Client: The target is the thioredoxin-like protein from Oryzihumus leptocrescens.

Target sequence: MRSDDGRVTVELLVVRDCAHAEAAGIVLAHALAAEGLAPDFEVVLVDTAEQAQARRFVGSPSFVVDGRDLFESPDAVPGVACRVYGTARGLSGLPDESELRLALRAALED

Starting nanobody, numbered sequentially: DVQLQASGGGSVQAGGSLRLSCVASQNLSEFARLGWYRQVPGSQRERVALIYEDDTKYAGSVEGRFTISRDNAKNSIYLQMNNLKPEDSAVYYCRARTNYKYWGQGTQVTVSS

This is the structural model for those sequences.
Amino acid sequence: MRSDDGRVTVELLVVRDCAHAEAAGIVLAHALAAEGLAPDFEVVLVDTAEQAQARRFVGSPSFVVDGRDLFESPDAVPGVACRVYGTARGLSGLPDESELRLALRAALED
Amino acid sequence: DVQLQASGGGSVQAGGSLRLSCVASQNLSEFARLGWYRQVPGSQRERVALIYEDDTKYAGSVEGRFTISRDNAKNSIYLQMNNLKPEDSAVYYCRARTNYKYWGQGTQVTVSS
């Protein structure tokens, strides 16, 4: 009911048994708190190729604010898969918390 | 329930100045993210100036001419607009951002050549 009333919608999209799901939630909660928001978000399971297409989900985990992926990936193909992030220390299953904070801040400014 | 009231708009010639005010119904110090936005009919609302705690940001088109400020004692934020140009003509809105977007009613700014 409240998602259509101007409340920011924050979603963590994951596949079943994602090895990074718990860590992603912790990082997301930290980033939200650091940006002065309640650390509330919905965890959404993406089980099928059809769900991935409908959400433009390019891999687990994905961080979505108001329906938009925080990490734009123009070459990625939607699908039920793991996601890889480029970080200061190389490739990882999670973004750096500082980069997540910056992406979140930019989305809140919109 | 947060209410914001923007005022201070008007008509001015190019090169002139205006100061917009936005008064909040609640203690303004409770909001980390405040800003001014503007909209020309038929276009999307665009960001003009933001304040996040003590940090400020400006759209490139207004940097050096506009200054956002906050006065918590008066429960207000301001936008000082100097050296106004015809392209600055728009309806200006103040906004507080939490998990929700709270918008003030707009105030019209019209800059004549």
């Amino acid at each position: 009911m409240r998602s259509d009333d101007g409340r920011v919608t924050v979603e963590l999209l994951v596949v079943r048994d994602c090895a990074h799901a718990e860590a992603a939630g912790i990082v997301l909660a930290h980033a939200l708190a650091a940006e002065g928001l309640a650390p509330d978000f919905e965890v959404v399971l993406v089980d099928t190729a059809e769900q991935a297409q409908a959400r433009r989900f390019v891999g687990s985990p994905s961080f979505v604010v108001d329906g938009r992926d925080l990490f734009e990936s123009p070459d990625a193909v939607p699908g039920v898969a793991c996601r890889v992030y480029g970080t200061a220390r190389g490739l990882s299953g999670l973004p750096d918390e500082s980069e997540l904070r910056l992406a979140l801040r930019a989305a809140l400014e919109d | 329930d947060v209410q914001l009231q923007a005022s201070g708009g008007g008509s001015v010639q190019a090169g002139g100045s205006l100061r917009l005010s936005c008064v909040a119904s609640q203690n303004l110090s409770e909001f980390a993210r405040l800003g001014w936005y503007r909209q020309v009919p038929g276009s999307q609302r665009e960001r003009v100036a933001l304040i996040y705690e003590d940090d400020t940001k400006y759209a490139g088109s207004v940097e050096g001419r506009f200054t956002i400020s906050r006065d918590n004692a008066k429960n207000s934020i301001y936008l000082q607009m100097n050296n106004l140009k015809p392209e600055d003509s728009a309806v200006y809105y103040c906004r507080a951002r939490t998990n929700y977007k709270y918008w003030g009613q707009g105030t019209q700014v019209t800059v004549s050549s």

Consultant: All structures and binding outcomes here are predictions from modelled complexes, not measurements.

Client: Do Y to F at position 52, N to D at position 99 and Y to A at position 100 leave the target bound more firmly?

Consultant: No, less firmly, by prediction, so the starting design remains the running best. Its CDR2 residue Y52 hydrogen-bonds to the target's A34 backbone, while in CDR3, N99 bonds to the target's V8 and A38 backbone and Y100 lies against G6 and R7. The variant has no dependable pose, and any of the replacements could be responsible.

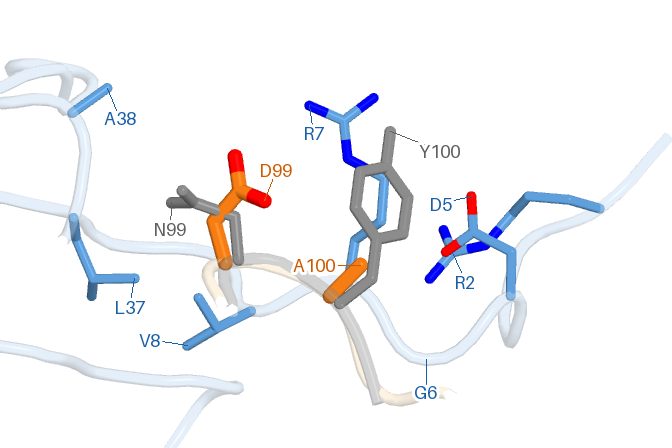
N to D at position 99 and Y to A at position 100, with old side chains gray, new ones orange and target residues, including G6, R7, V8 and A38, blue. Here and below, any dashes link polar atoms that lie close in one sampled model; the text follows the consensus of the predictions, so the two can differ.

Client: Are F to G at position 31 and R to I at position 97 bad news for binding?

Consultant: No, good news: predicted binding rises, and both carry forward. In CDR1, F31 has no steady contact and G31 only grazes the target's E35. In CDR3, I97 still rests on the target's L108 but gives up arginine's salt bridge with D66. The pose shifts, and the binder's K101 picks up D66 while its R33 gains a bridge to E109, which may compensate.

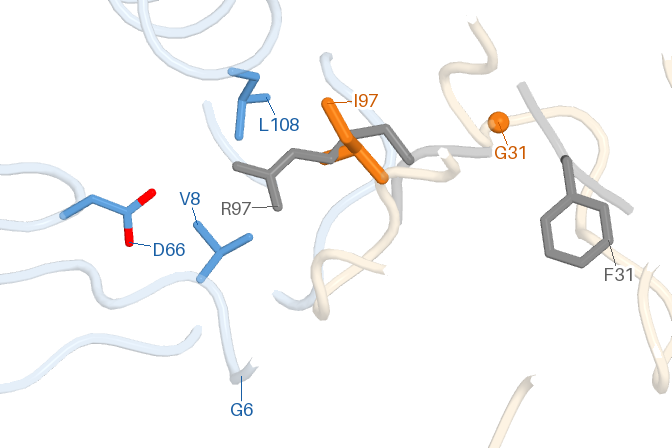
R to I at position 97 and F to G at position 31, with target V8, D66 and L108.

Client: Do Y to F at position 52, D to G at position 54 and Y to R at position 100 reduce affinity?

Consultant: No, predicted affinity increases, giving a new running best. F52 settles against the target's E35 and G36, which tyrosine only brushed. Position 54, in CDR2, makes no steady contact either way. R100 keeps the packing on the target's G6 and R7, despite R7's like charge. The added positive charge may suit this acidic target, but the credit is shared.

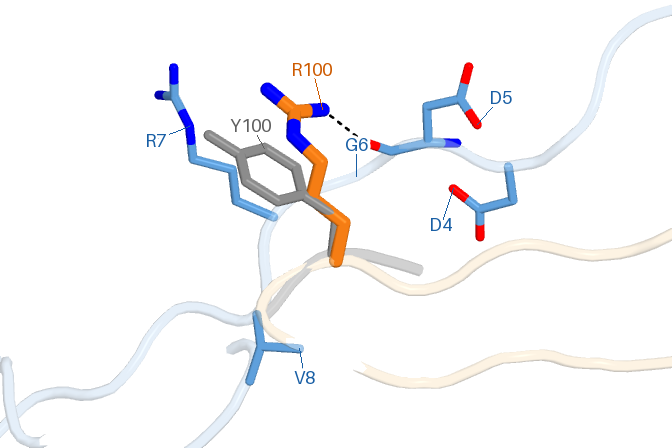
Y to R at position 100, with target D4, D5, G6 and R7.

Client: Would R to K at position 100 and Y to H at position 102 make a better or a worse binder?

Consultant: A much worse one in the model, with no reliable placement. R100 lies along the target's G6 and R7, while Y102, also in CDR3, only skims D4 and D5. Lysine keeps the charge, so arginine's shape or the larger ring at 102 may matter.

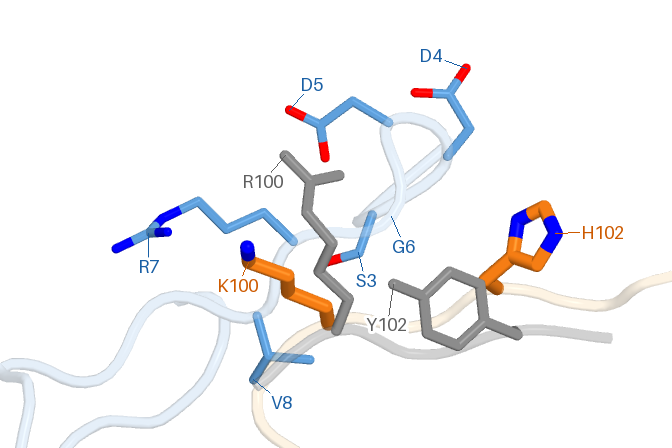
R to K at position 100 and Y to H at position 102, with target D4 through V8.

Client: What happens with I to R at position 97, R to P at position 100 and K to I at position 101?

Consultant: Predicted binding deteriorates sharply, and the pose becomes uncertain. In the running best, K101 of CDR3 makes a backbone bond with the target's G6, touches V8 and pairs with D66. Isoleucine cannot pair with an acid and proline may distort the loop, but the three effects cannot be separated.

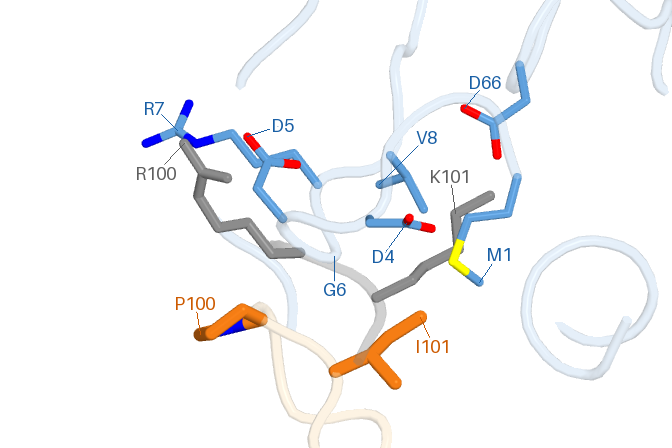
K to I at position 101 and R to P at position 100, with target G6, R7, V8 and D66.

Client: Would R to N at position 100 and K to I at position 101 be worth keeping?

Consultant: No, predicted binding declines steeply, leaving no trustworthy pose. Both long, positive side chains disappear, which plausibly costs the packing on the target's G6 and R7 and the salt bridge with D66.

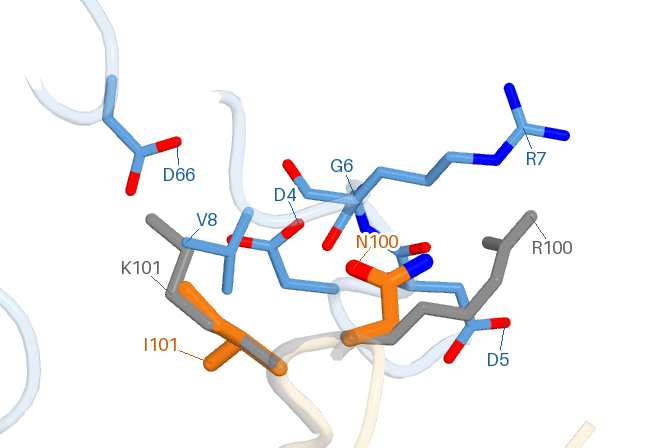
K to I at position 101 and R to N at position 100, laid onto the earlier pose near target G6, R7 and D66.

Client: Do R to N at position 33 and K to N at position 57 give a firmer hold than the running best?

Consultant: No, a far weaker one is predicted, without a settled pose. R33 in CDR1 forms salt bridges with the target's helix residues E35 and E109, and K57 in CDR2 also pairs with E109. Short, neutral asparagines probably leave those acids poorly matched.

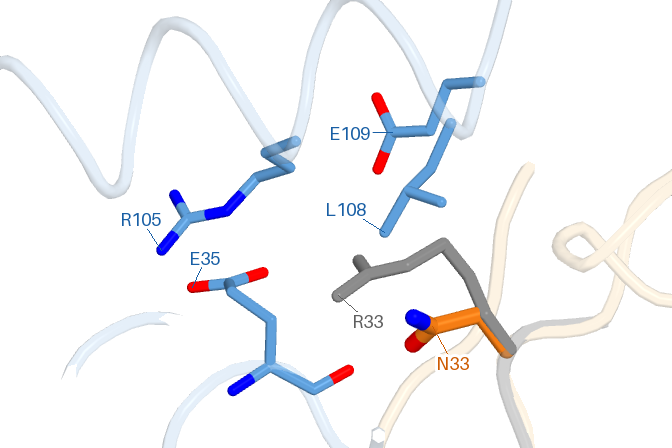
R to N at position 33, laid onto the earlier pose near target E35, R105 and E109.

Client: Is N to P at position 99 bad news?

Consultant: Yes, predicted binding suffers badly, and the model cannot place the binder with confidence. N99 bonds backbone to backbone with the target's V8 and also reaches the A38 backbone. Proline has neither a backbone NH nor a polar side chain, so it probably disrupts that pairing.

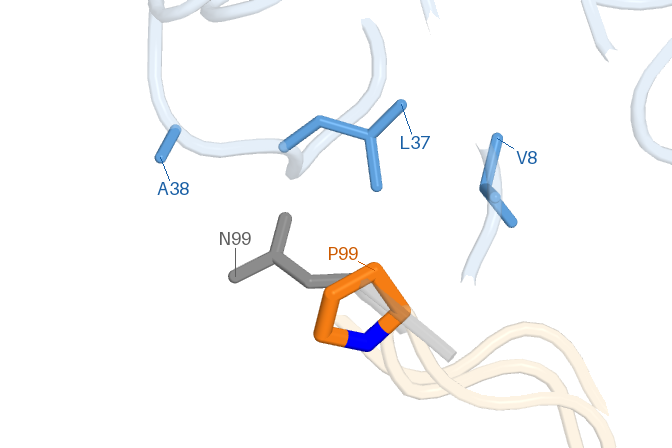
N to P at position 99, with target V8, L37 and A38.

Client: Do R to H at position 33, N to M at position 99 and Y to S at position 102 lower affinity?

Consultant: Yes, computed affinity drops greatly, and no clear pose emerges. Histidine is shorter and mostly neutral, an unlikely partner for the target's E35 and E109. Methionine lacks the amide that reaches the target's A38, and serine removes a lightly engaged ring. Any could contribute.

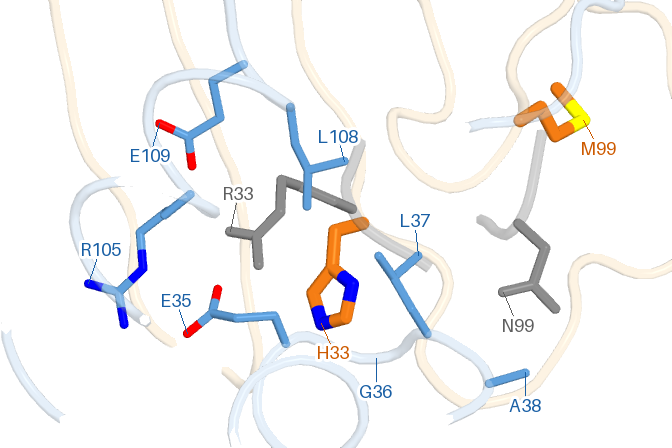
R to H at position 33 and N to M at position 99, laid onto the earlier pose near target E35, A38 and E109.

Client: Better or worse with G to M at position 31, I to T at position 97 and K to Q at position 101?

Consultant: Far worse by prediction, with the pose in doubt. Methionine adds bulk beside the target's G36, threonine offers L108 less hydrophobic surface, and glutamine has no charge for D66. Each is a plausible cost.

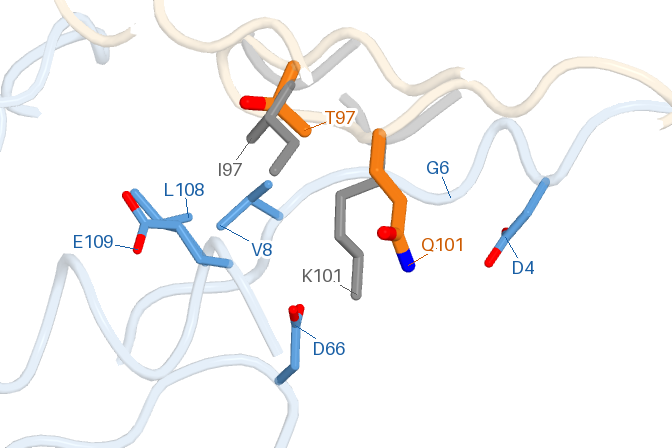
K to Q at position 101 and I to T at position 97, laid onto the earlier pose near target V8, D66 and L108.

Client: What happens with just I to R at position 97?

Consultant: Predicted binding improves greatly, and this becomes the running best. Like isoleucine, arginine packs against the target's L108, but its tip also hydrogen-bonds to T9 and forms a salt bridge with D66. The pose shifts: the binder's R33 and R47 lose their bridges to E109, while framework residues Y37 and R47 bond to the target's D110 and E109 backbone, and T98 meets L37. So the earlier gain with isoleucine may have come from G31, and the earlier loss with arginine from the accompanying replacements at 100 and 101.

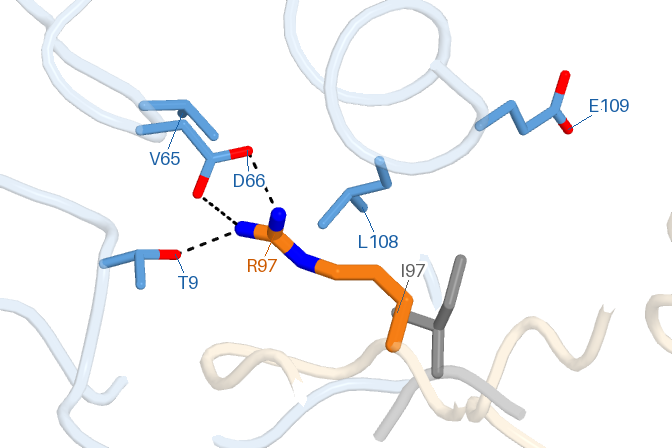
I to R at position 97, with target T9, D66 and L108.

Client: Is R to N at position 100 worth adopting by itself?

Consultant: No, predicted binding declines. R100 now hydrogen-bonds to the target's G6 backbone and lies across G6, R7 and V8. Asparagine only grazes R7 through T9, and the binder's T98 loses L37. It seems too short to cover this loop.

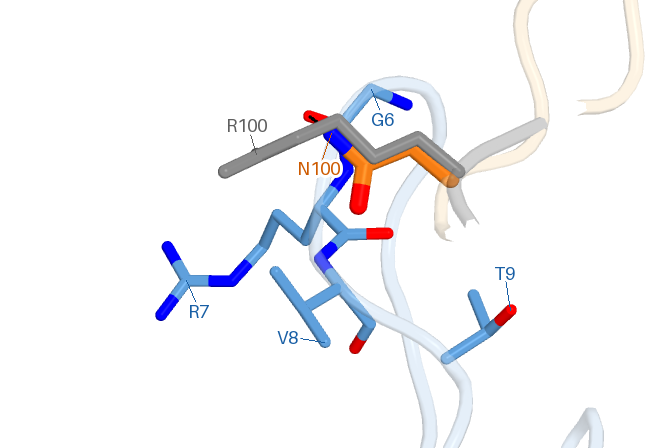
R to N at position 100, with target G6 through T9.

Client: Do T to E at position 98, R to L at position 100 and Y to T at position 102 tighten the hold?

Consultant: No, the predicted hold is much looser and the pose unresolved. Glutamate puts a charge where CDR3 meets the target's hydrophobic L37. Leucine's side chain cannot hydrogen-bond to G6, and threonine lacks the ring that now rests there. All may contribute.

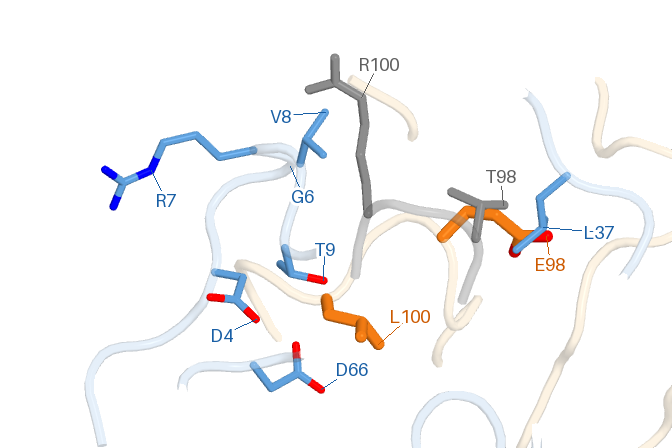
R to L at position 100 and T to E at position 98, laid onto the earlier pose near target G6, R7 and L37.

Client: Are R to N at position 97 and Y to K at position 102 bad news?

Consultant: Yes, modelled binding suffers heavily, with no convincing pose. Asparagine lacks the length and charge that link R97 to the target's T9 and D66, though losing the tyrosine against G6 may also count.

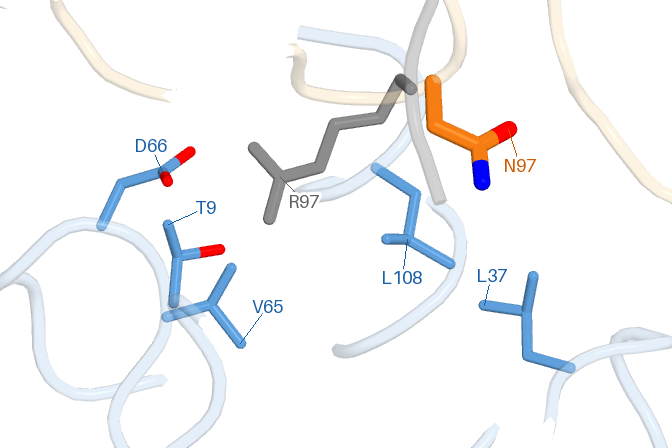
R to N at position 97, laid onto the earlier pose near target T9, D66 and L108.

Client: Do R to K at position 95, R to L at position 97 and T to L at position 98 reduce affinity?

Consultant: Yes, predicted affinity falls a long way, and placement is unreliable. R95 in CDR3 bonds to the target's L108 and D110 backbone, which lysine may span less well. L97 cannot pair with the target's D66, and L98 might crowd L37.

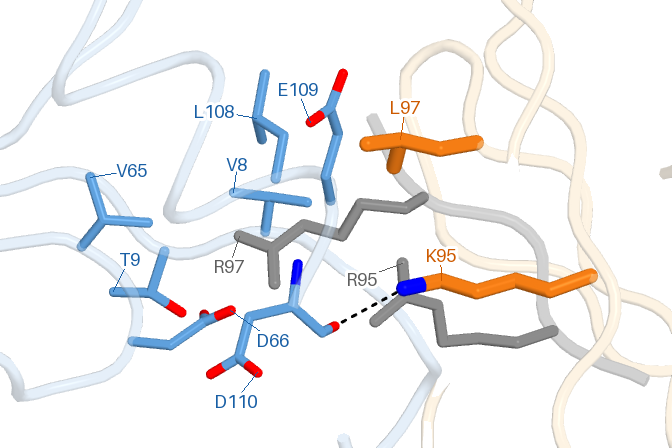
R to L at position 97 and R to K at position 95, with target D66, L108 and D110.

Client: Do G to P at position 31, R to Y at position 33 and Y to R at position 102 make it better or worse?

Consultant: Much worse, the model suggests, with no firm pose. Tyrosine cannot reproduce R33's salt bridge with the target's E35. Proline may constrain CDR1, and the ring against the target's G6 goes too.

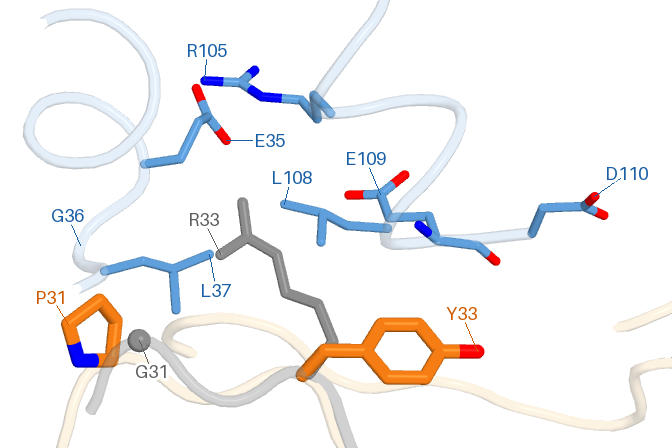
R to Y at position 33 and G to P at position 31, laid onto the earlier pose near target E35, G36 and L108.

Client: What happens with R to H at position 97 and N to Y at position 99?

Consultant: Binding is expected to deteriorate severely, and the pose is unclear. N99 now pairs with the target's T9 backbone, touches L37 and bonds to the A38 and D40 backbone. A bulky ring probably fits poorly there, and histidine is unlikely to keep R97's bridge to D66.

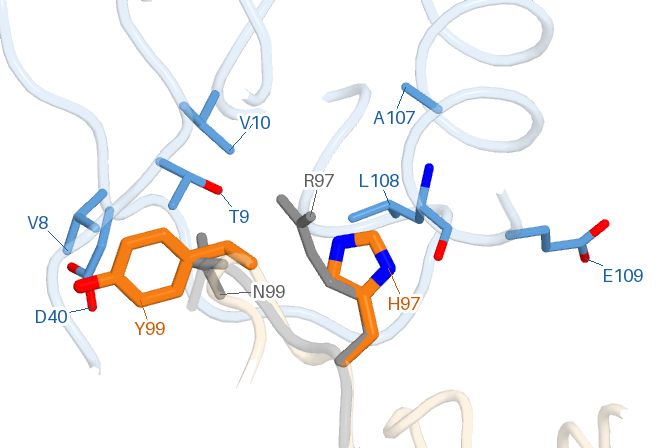
N to Y at position 99 and R to H at position 97, laid onto the earlier pose near target T9, D40 and L108.

Client: Would R to K at position 97 be worth keeping?

Consultant: No, predicted binding declines sharply. Lysine still touches the target's L108, but leaves T9 and D66 for V8 and the L108 and D110 backbone. The binder's R95 loses its bond to L108, Y37 loses D110 and T98 loses L37. Charge alone seems insufficient without arginine's reach and forked tip.

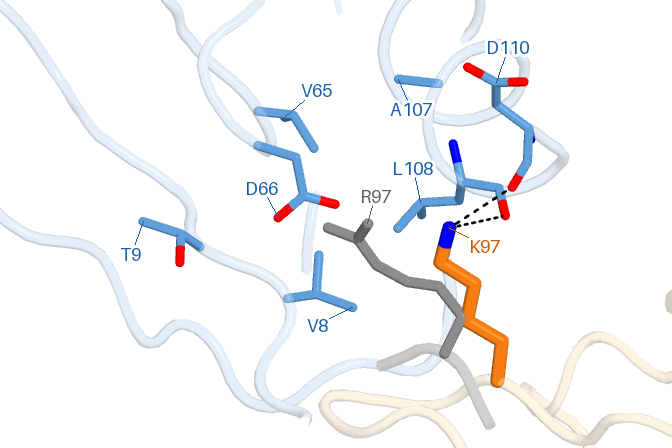
R to K at position 97, with target T9, D66, L108 and D110.

Client: Which design is best overall, and what does this target want?

Consultant: The one with G31, F52, G54 and R100, and with R97 restored. It has a confident modelled interface and is predicted to bind far better than the start.

Its sequence: DVQLQASGGGSVQAGGSLRLSCVASQNLSEGARLGWYRQVPGSQRERVALIFEGDTKYAGSVEGRFTISRDNAKNSIYLQMNNLKPEDSAVYYCRARTNRKYWGQGTQVTVSS

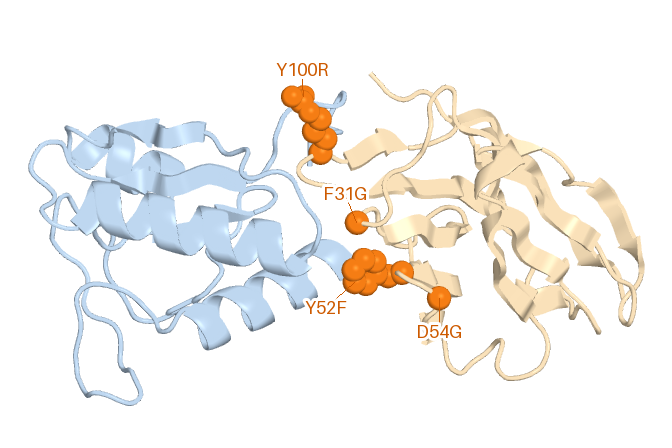
The whole final complex, with the target pale blue, the binder pale orange and side chains that differ from the start as orange spheres.

The predictions favor long, positive side chains facing the target's acids and exposed backbone. Single replacements support arginine at binder position 97 for T9, D66 and L108, arginine at 100 along G6 to V8, and asparagine over proline at 99 for backbone pairing.

Less directly, they favor the binder's R33 for E35, K57 for E109, K101 for D4 and D66, and R95, Y37 and R47 for the backbone from L108 to D110. The binder's L50, T98 and Y102 supply packing, while G31, F52 and G54 are never tested alone. The predictions argue against proline at 99, shortening the side chain at 100, stripping positive charges from the interface, and treating lysine as a substitute for arginine at 97.